Side-chain replacements in a minibinder against a DbpA-like RNA binding protein

Target, a DbpA-like RNA binding protein from Bacilli (possibly a single domain of it): MQAPSEVDVGQGLDDFQRKINVGVELKKDRREQLNKQIMKLNFNGGKKKKFRAVDFVGTIAKLEGVTADDIGIITILDHATDVEILNGKGSLVLELMKNTTVKGKQLKVRRGNK

Starting minibinder, 75 residues: SPEDEGIEPDEAANIGYDFLEDDEDYEDPKSPKGIAKAERAFRILRRVYEEGKWDEPAELAELLEKMEKKLAELA

Predicted starting complex, target first:
């Protein structure tokens, strides 16, 4: 591809291509940033211990620096509950939950397997 | 297969860690029921490891090694 004339056309073409690349990079970066900001936590309590999703939401959303908007998908299994923590707050919630009870029970919490 | 046993990999890992750490809500780990529960979790986790379906394989290998050692001691 050849630029027809020197400065103005070449600069305009570069600006156009740069704006397209910025748009693509922004969409890709936003999705990658959101993925990096999601951490799955695994709690050693599930249906067998009578835990429900509301028990985790009610506890986690009350942590300092955390709201319900920071909580993603909650999966209640027989022997585990997996909770997605959003907005880059996974490490914060992980540490706080090591000393926070759910339904009066201190659960062990680990980074979950994806 | 692990799905035939009704235990997901994250559940099996919790069973394994609870077994090793003598979690207060775990079955008596020296009992036949406690041993069987740990053996079931071990089989699931080993398969997951062998199939490469764990994000942190070095950590799972360590868990498997510790579980195998404790199960052998209780045999």
């Amino acid at each position: 591809m050849q630029a027809p004339s020197e400065v103005d056309v070449g600069q305009g073409l570069d600006d156009f291509q740069r704006k397209i690349n910025v748009g693509v990079e922004l969409k890709k970066d936003r999705r990658e940033q959101l993925n990096k900001q999601i951490m799955k936590l695994n709690f050693n309590g599930g249906k067998k211990k009578k835990f429900r999703a509301v028990d985790f939401v009610g506890t986690i959303a009350k942590l300092e620096g955390v709201t319900a908007d920071d909580i993603g998908i909650i999966t209640i299994l027989d022997h585990a509950t997996d909770v997605e923590i959003l907005n880059g707050k996974g490490s914060l919630v992980l540490e706080l939950m090591k000393n926070t009870t759910v339904k009066g029970k201190q659960l062990k919490v680990r980074r979950g397997n994806k | 297969s692990p799905e035939d046993e009704g235990i997901e990999p994250d559940e099996a890992a919790n069973i394994g860690y609870d077994f090793l750490e003598d979690d207060e809500d775990y079955e008596d780990p020296k009992s036949p029921k406690g041993i069987a529960k740990a053996e079931r979790a071990f089989r699931i986790l080993r398969r997951v490891y062998e199939e490469g379906k764990w994000d942190e394989p070095a950590e799972l290998a360590e868990l498997l090694e510790k579980m195998e050692k404790k199960l052998a001691e209780l045999a």

The site on the target combined strand residues (Asn42, Phe43, Asp82, Arg110) with loops carrying Asn44, Leu77 to Ala80, Asn113 and several lysines. The binder met it with helix 2, the acidic loop after that helix, and a more distant loop containing Trp54 and Asp55. All structures and changes in binding described here were computed, and none was checked by experiment. Each candidate was built from, and compared with, the best design up to that point, called the parent sequence.

1. N14H with D18N, against the parent sequence: the predicted advantage went to the parent. In binder helix 2, Asn14 had hydrogen-bonded to target Asn42, Arg110 and the backbone of Phe43 and His79, while binder Asp18 had bonded to target Asn44. The candidate could not be placed reliably, so its contacts were unknown. A histidine ring may have fitted that polar network poorly, but the replacements were not tested separately.

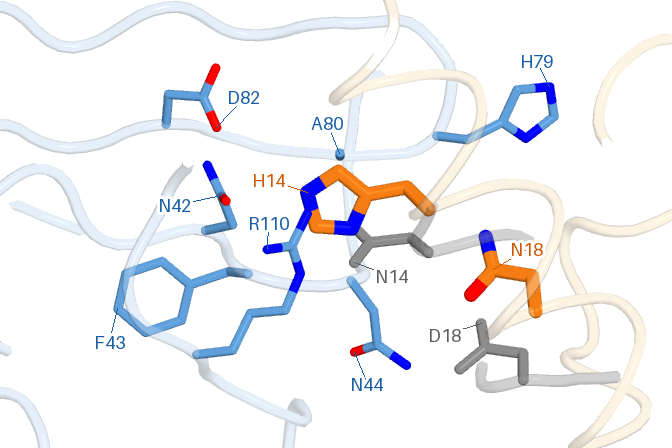
N14H and D18N near target Asn42, Asn44 and Arg110, with old side chains in gray, new ones in orange and target residues in blue. Each close-up shows one of several predicted models, with close polar atoms joined by dashes; the text goes by what most predictions agree on, which may be fewer bonds.

2. As a variant of the parent sequence, E11R was a weaker predicted binder. Binder Glu11, in helix 2, had lain against target Leu77, Asp78 and His79, hydrogen-bonding to the backbone of the latter two. Arginine removed a like-charge pairing with Asp78, yet gave no dependable binding geometry. A carboxylate can accept hydrogen bonds from backbone NH groups and arginine cannot, which probably mattered more.

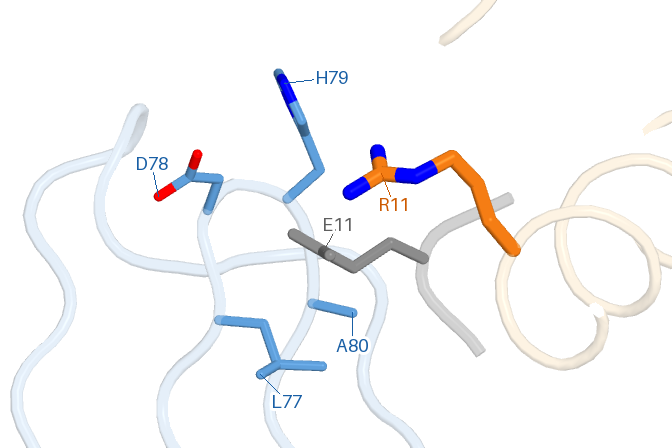
E11R beside target Leu77, Asp78, His79 and Ala80.

3. On this prediction, D55E made binding weaker. Binder loop residue Asp55 had rested against target Asn113 and Lys114, bonding to Asn113 through its own backbone and also to the backbone of Lys114. The new contacts were uncertain, but since the charge was unchanged, the extra methylene may have spoiled the spacing.

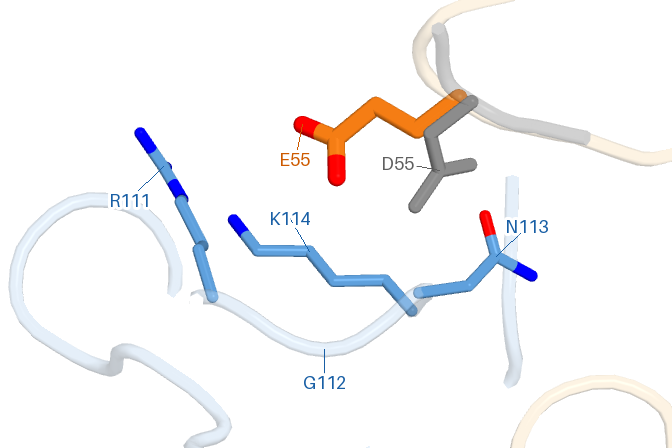
D55E with the target segment from Arg111 to Lys114.

4. Introduced together, D10E and D18E were a setback for modelled binding. In helix 2, binder Asp10 had formed a salt bridge with target Lys40 and a hydrogen bond to the Asn113 backbone, while sitting near the target's like-charged Asp82. Binder Asp18 had bonded to target Asn44. The longer acids may have overshot these partners, although no trustworthy complex emerged and neither could be blamed individually.

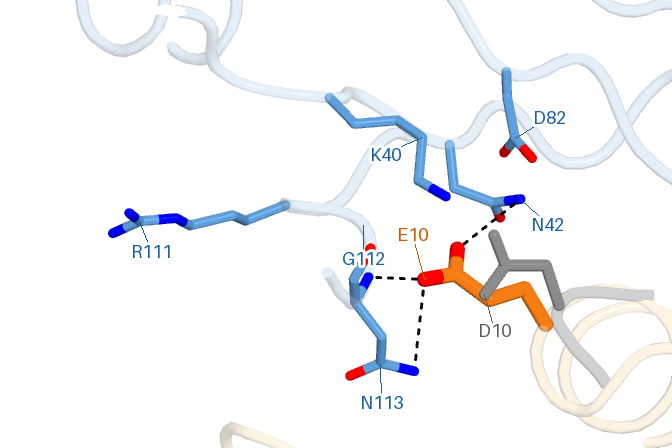
D10E among target Lys40, Asn42, Asp82 and Asn113.

5. With N14F, affinity for the target was expected to decrease. Phenylalanine offered no side-chain donor or acceptor to replace the amide of binder Asn14, and the candidate's placement was unresolved. Taken with candidate 1, this suggested that the space by target Asn42 and Phe43 suited a small amide better than a ring.

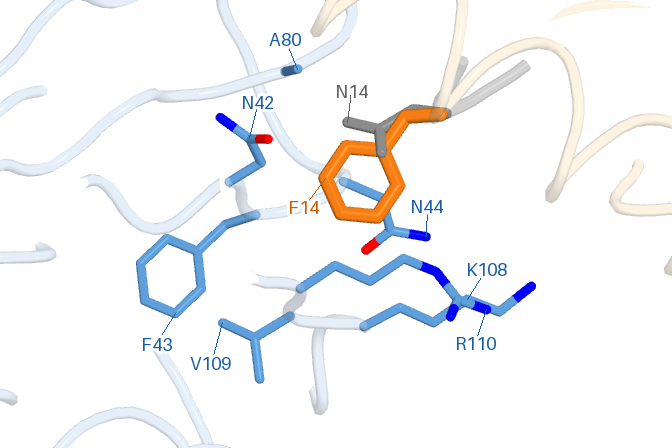
N14F near target Asn42, Phe43, Asn44 and Arg110.

6. D23Q versus the parent sequence came out in the parent's favor for predicted binding. Asp23, in the binder's acidic loop, had made a salt bridge with target Lys108. The model left the glutamine's contacts undetermined, but losing a negative charge beside a lysine-rich surface was a plausible cost.

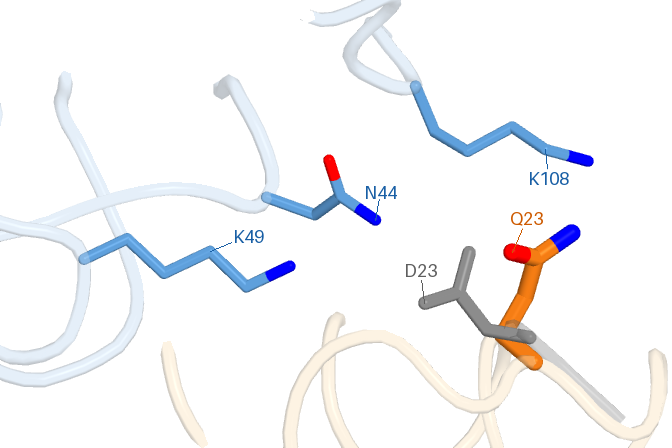
D23Q with target Asn44, Lys49 and Lys108.

7. The candidate carrying D10E and D55F was computed to be a weaker binder. It altered both the helix 2 contact with target Lys40 and the loop contact with target Asn113 and Lys114, and it had no reliable docked arrangement. Phenylalanine could not reproduce the side-chain hydrogen bonding of binder Asp55, though D10E may also have contributed.

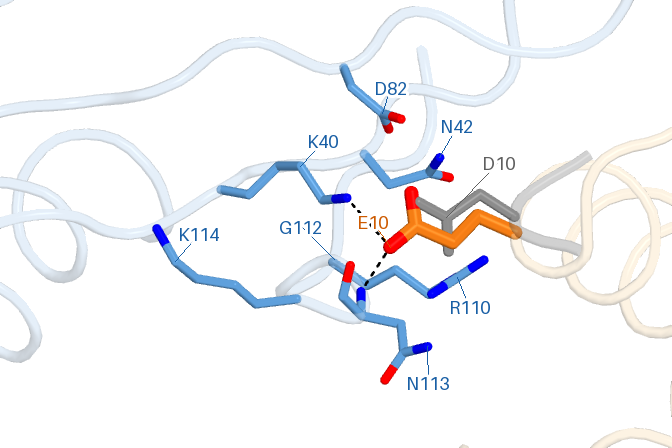
D10E with target Lys40, Asp82, Asn113 and Lys114.

8. By the calculation, W54D weakened binding. Binder loop residue Trp54 had leaned on target Asn113, and no clear bound position was found after the replacement. A small, charged aspartate probably could not supply the broad surface of the indole, which may also have supported the binder's own loop.

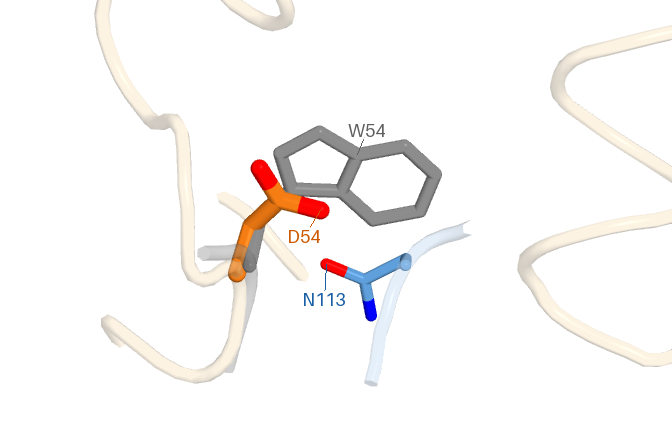
W54D beside target Asn113, with the variant superimposed on the earlier design's pose.

9. In this binder, I15T was a step back for predicted binding. Ile15, in binder helix 2, had sat against the ring of target His79. Threonine is smaller, more polar and less favorable in a helix, and any of these could have mattered; the model was too uncertain to distinguish them.

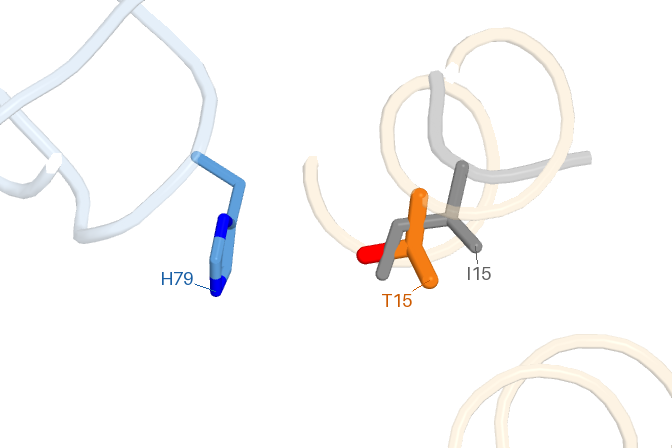
I15T next to target His79.

10. With I15A, predicted affinity fell. Again there was no well-defined complex. Because alanine favors helices and adds no polar group, the simplest reading of both replacements at binder position 15 was that target His79 needed a larger nonpolar neighbor.

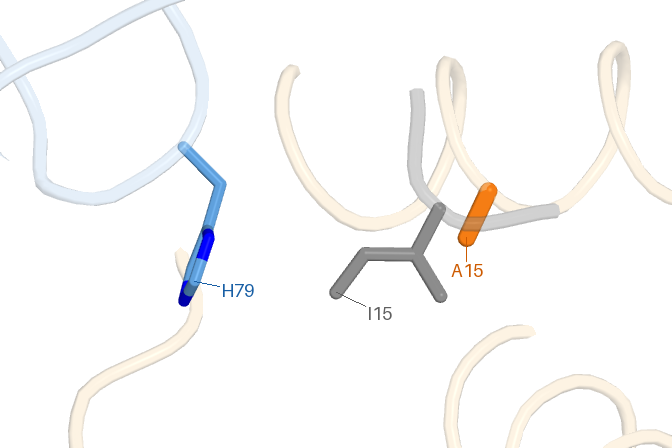
I15A next to target His79.

11. Y17W against the parent sequence: the predicted advantage went to the candidate. Binder Tyr17, in helix 2, had lain against target Arg110, and tryptophan kept that contact. Its larger ring system may have offered a better surface for a cation–π interaction. The gain came even though binder Glu11 lost its packing against target Asp78 and binder Asn14 lost its hydrogen bond to Arg110. Y17W was carried forward into the parent sequence.

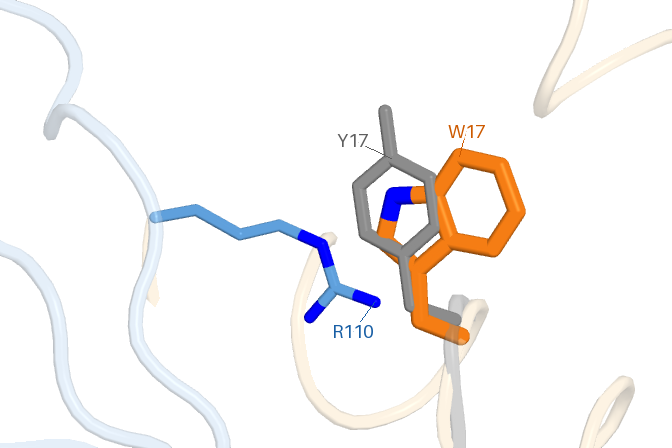
Y17W alongside target Arg110.

12. As a variant of the new parent sequence, E11Q with D25M was a far weaker predicted binder. Binder Glu11 had held the backbone of target Asp78 and His79, and binder loop residue Asp25 had formed salt bridges with target Lys49 and Lys105. Both replacements removed a negative charge, which probably weakened these attachments. The candidate could not be positioned with confidence, and each replacement's share of the loss was unknown.

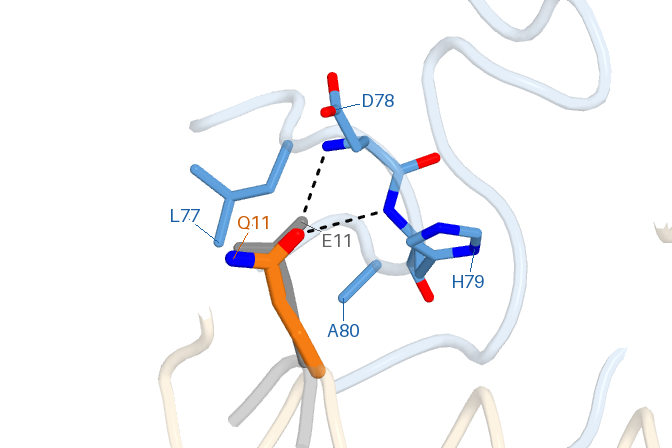
E11Q by the target loop from Leu77 to Ala80.

13. On this prediction, E8A with K53F left binding about the same. In the loop before binder helix 2, Glu8 had packed against target Leu77, which alanine only grazed. Binder loop residue Lys53 had just brushed target Asn113, whereas Phe53 hydrogen-bonded to it through the binder's backbone. A small loss and a small gain may have cancelled, or neither mattered much. Neither replacement was kept.

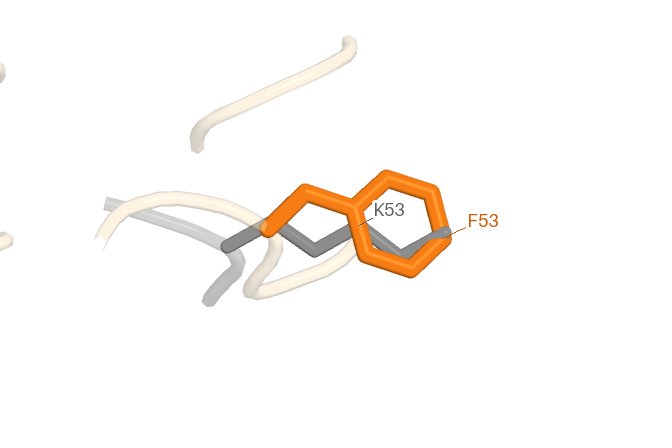
K53F, with no target residue near enough to be drawn.

14. Introduced together, E11K and K53M were a large setback for modelled binding, with no credible bound geometry. Binder Lys53 had hardly met the target, so suspicion fell on position 11, where lysine, like arginine, could not accept hydrogen bonds from the target backbone. However, K53M was never tested alone.

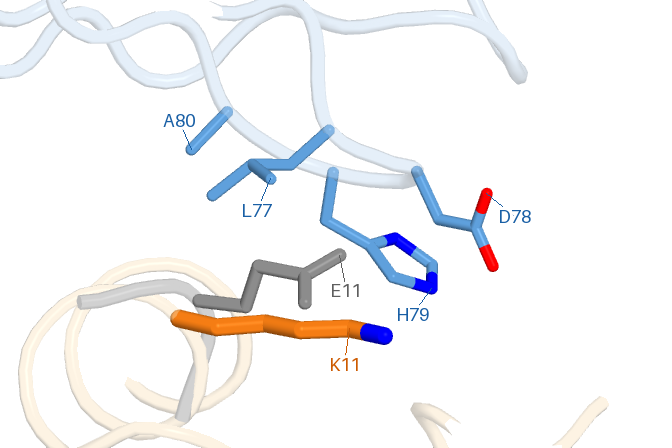
E11K facing target Leu77, Asp78 and His79.

15. With D10S and A13V, both in binder helix 2, affinity was predicted to increase greatly. Ser10 gave up the aspartate's salt bridge with target Lys40 and its contacts with target Asn42 and Asn113, and hydrogen-bonded to target Asp82 instead. Turning a likely repulsion into a hydrogen bond could explain the gain, and would fit the poorer D10E candidates, which kept the charge. Neither alanine nor valine at binder position 13 touched the target steadily, but valine might have helped internal packing, so the credit belonged to the pair. Both joined Y17W in the parent sequence.

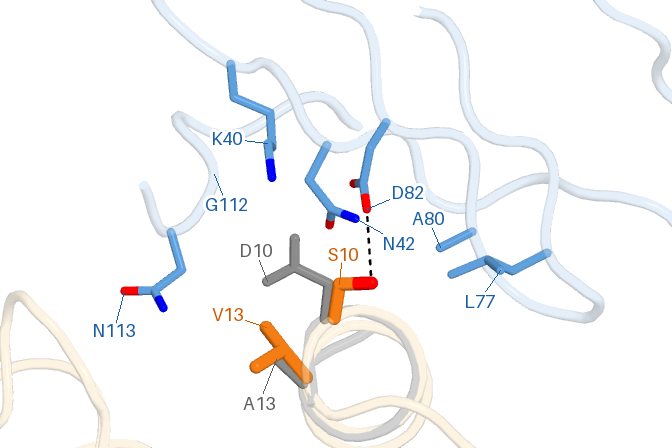
D10S and A13V with target Lys40, Asn42, Asp82 and Asn113.

16. D28E versus this parent sequence: predicted binding favored the parent by a wide margin. Binder loop residue Asp28 had made no persistent contact with the target, and the candidate's placement was unreliable, so the contacts did not explain the result. An effect on loop shape was one possibility.

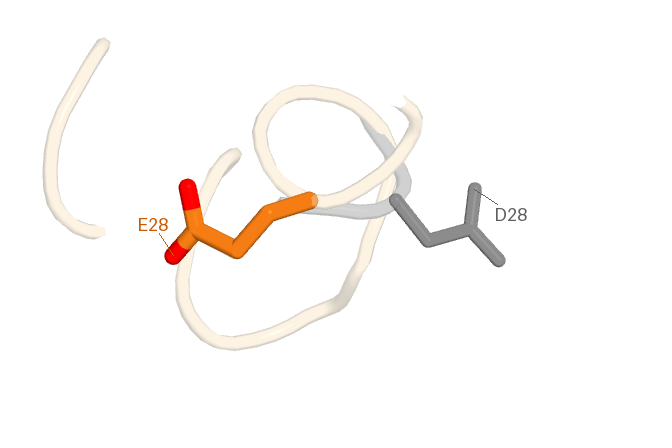
D28E superimposed on the earlier design's pose, with no target residue close enough to show.

17. The candidate combining D28E and K37L was computed to bind far more weakly. Lys37, in binder helix 3, had only skimmed target His79, and the leucine's contacts could not be established. D28E alone had already caused a large predicted loss, so this showed only that K37L did not rescue it.

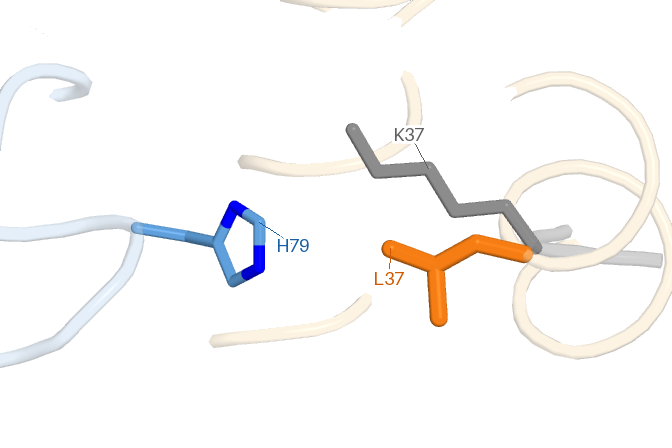
K37L near target His79.

18. By the prediction, E8Y with E11R made binding much weaker. Binder Glu8 had rested on target Leu77, while binder Glu11 had nestled against target Leu77, His79 and Ala80 and bonded to that loop's backbone. No convincing complex was obtained. E11R had been unfavorable alone in an earlier parent and was the likelier cause, leaving the tyrosine's effect open.

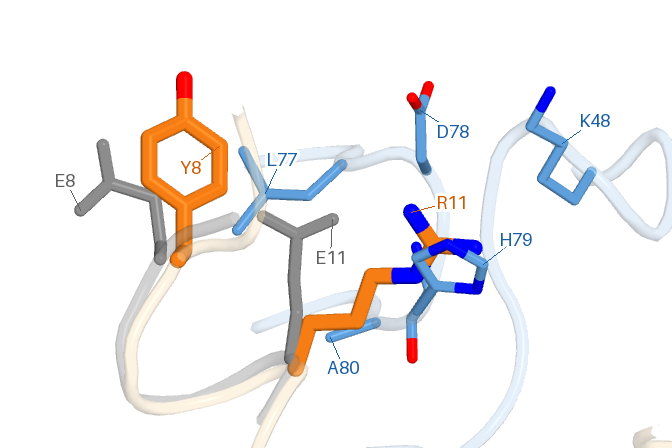
E8Y and E11R superimposed on the earlier design's pose, with target Lys48 and Leu77 to Ala80.

The best design overall was candidate 15, which carried D10S, A13V and Y17W. It was predicted to bind far better than the starting design, and its interface was modelled with confidence.

Final sequence: SPEDEGIEPSEAVNIGWDFLEDDEDYEDPKSPKGIAKAERAFRILRRVYEEGKWDEPAELAELLEKMEKKLAELA

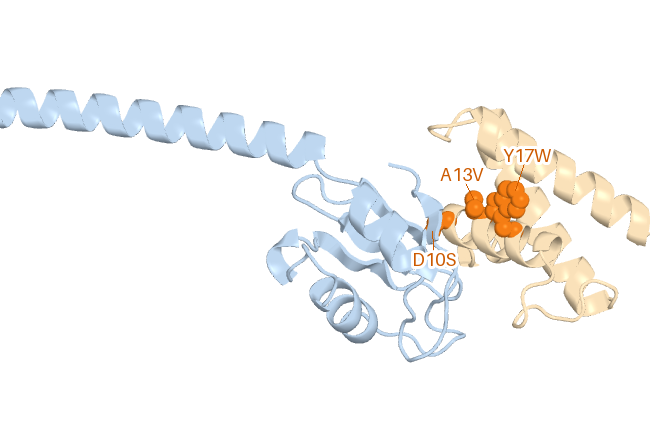
The final complex, with the target in pale blue, the binder in pale orange and the D10S, A13V and Y17W side chains as orange spheres.

Overall, the predictions favored a binder whose helix 2 matched the target's polar groups closely. Binder position 11 suited a glutamate bonding to the backbone of target Asp78 and His79, and position 14 an asparagine linking target Asn42, Arg110 and nearby backbone. Position 15 suited a sizeable nonpolar side chain against target His79, and position 17 a tryptophan against target Arg110. Opposite target Asp82, a small neutral hydrogen-bond donor at binder position 10 was preferred to an acid, at least alongside Val13.

Outside that helix, the favored design kept binder Asp23, Glu24 and Asp25, which together with Glu21 at the helix end formed salt bridges across target Lys49, Lys105, Lys108 and Arg110. It also kept binder Trp54 and Asp55 against the end of the target chain. The predictions argued against positive charge at binder position 11, rings at 14, smaller side chains at 15 or 54, and neutralizing the acidic loop. Even lengthening aspartate to glutamate lowered predicted binding at positions 55 and 28, although the latter had no steady contact with the target.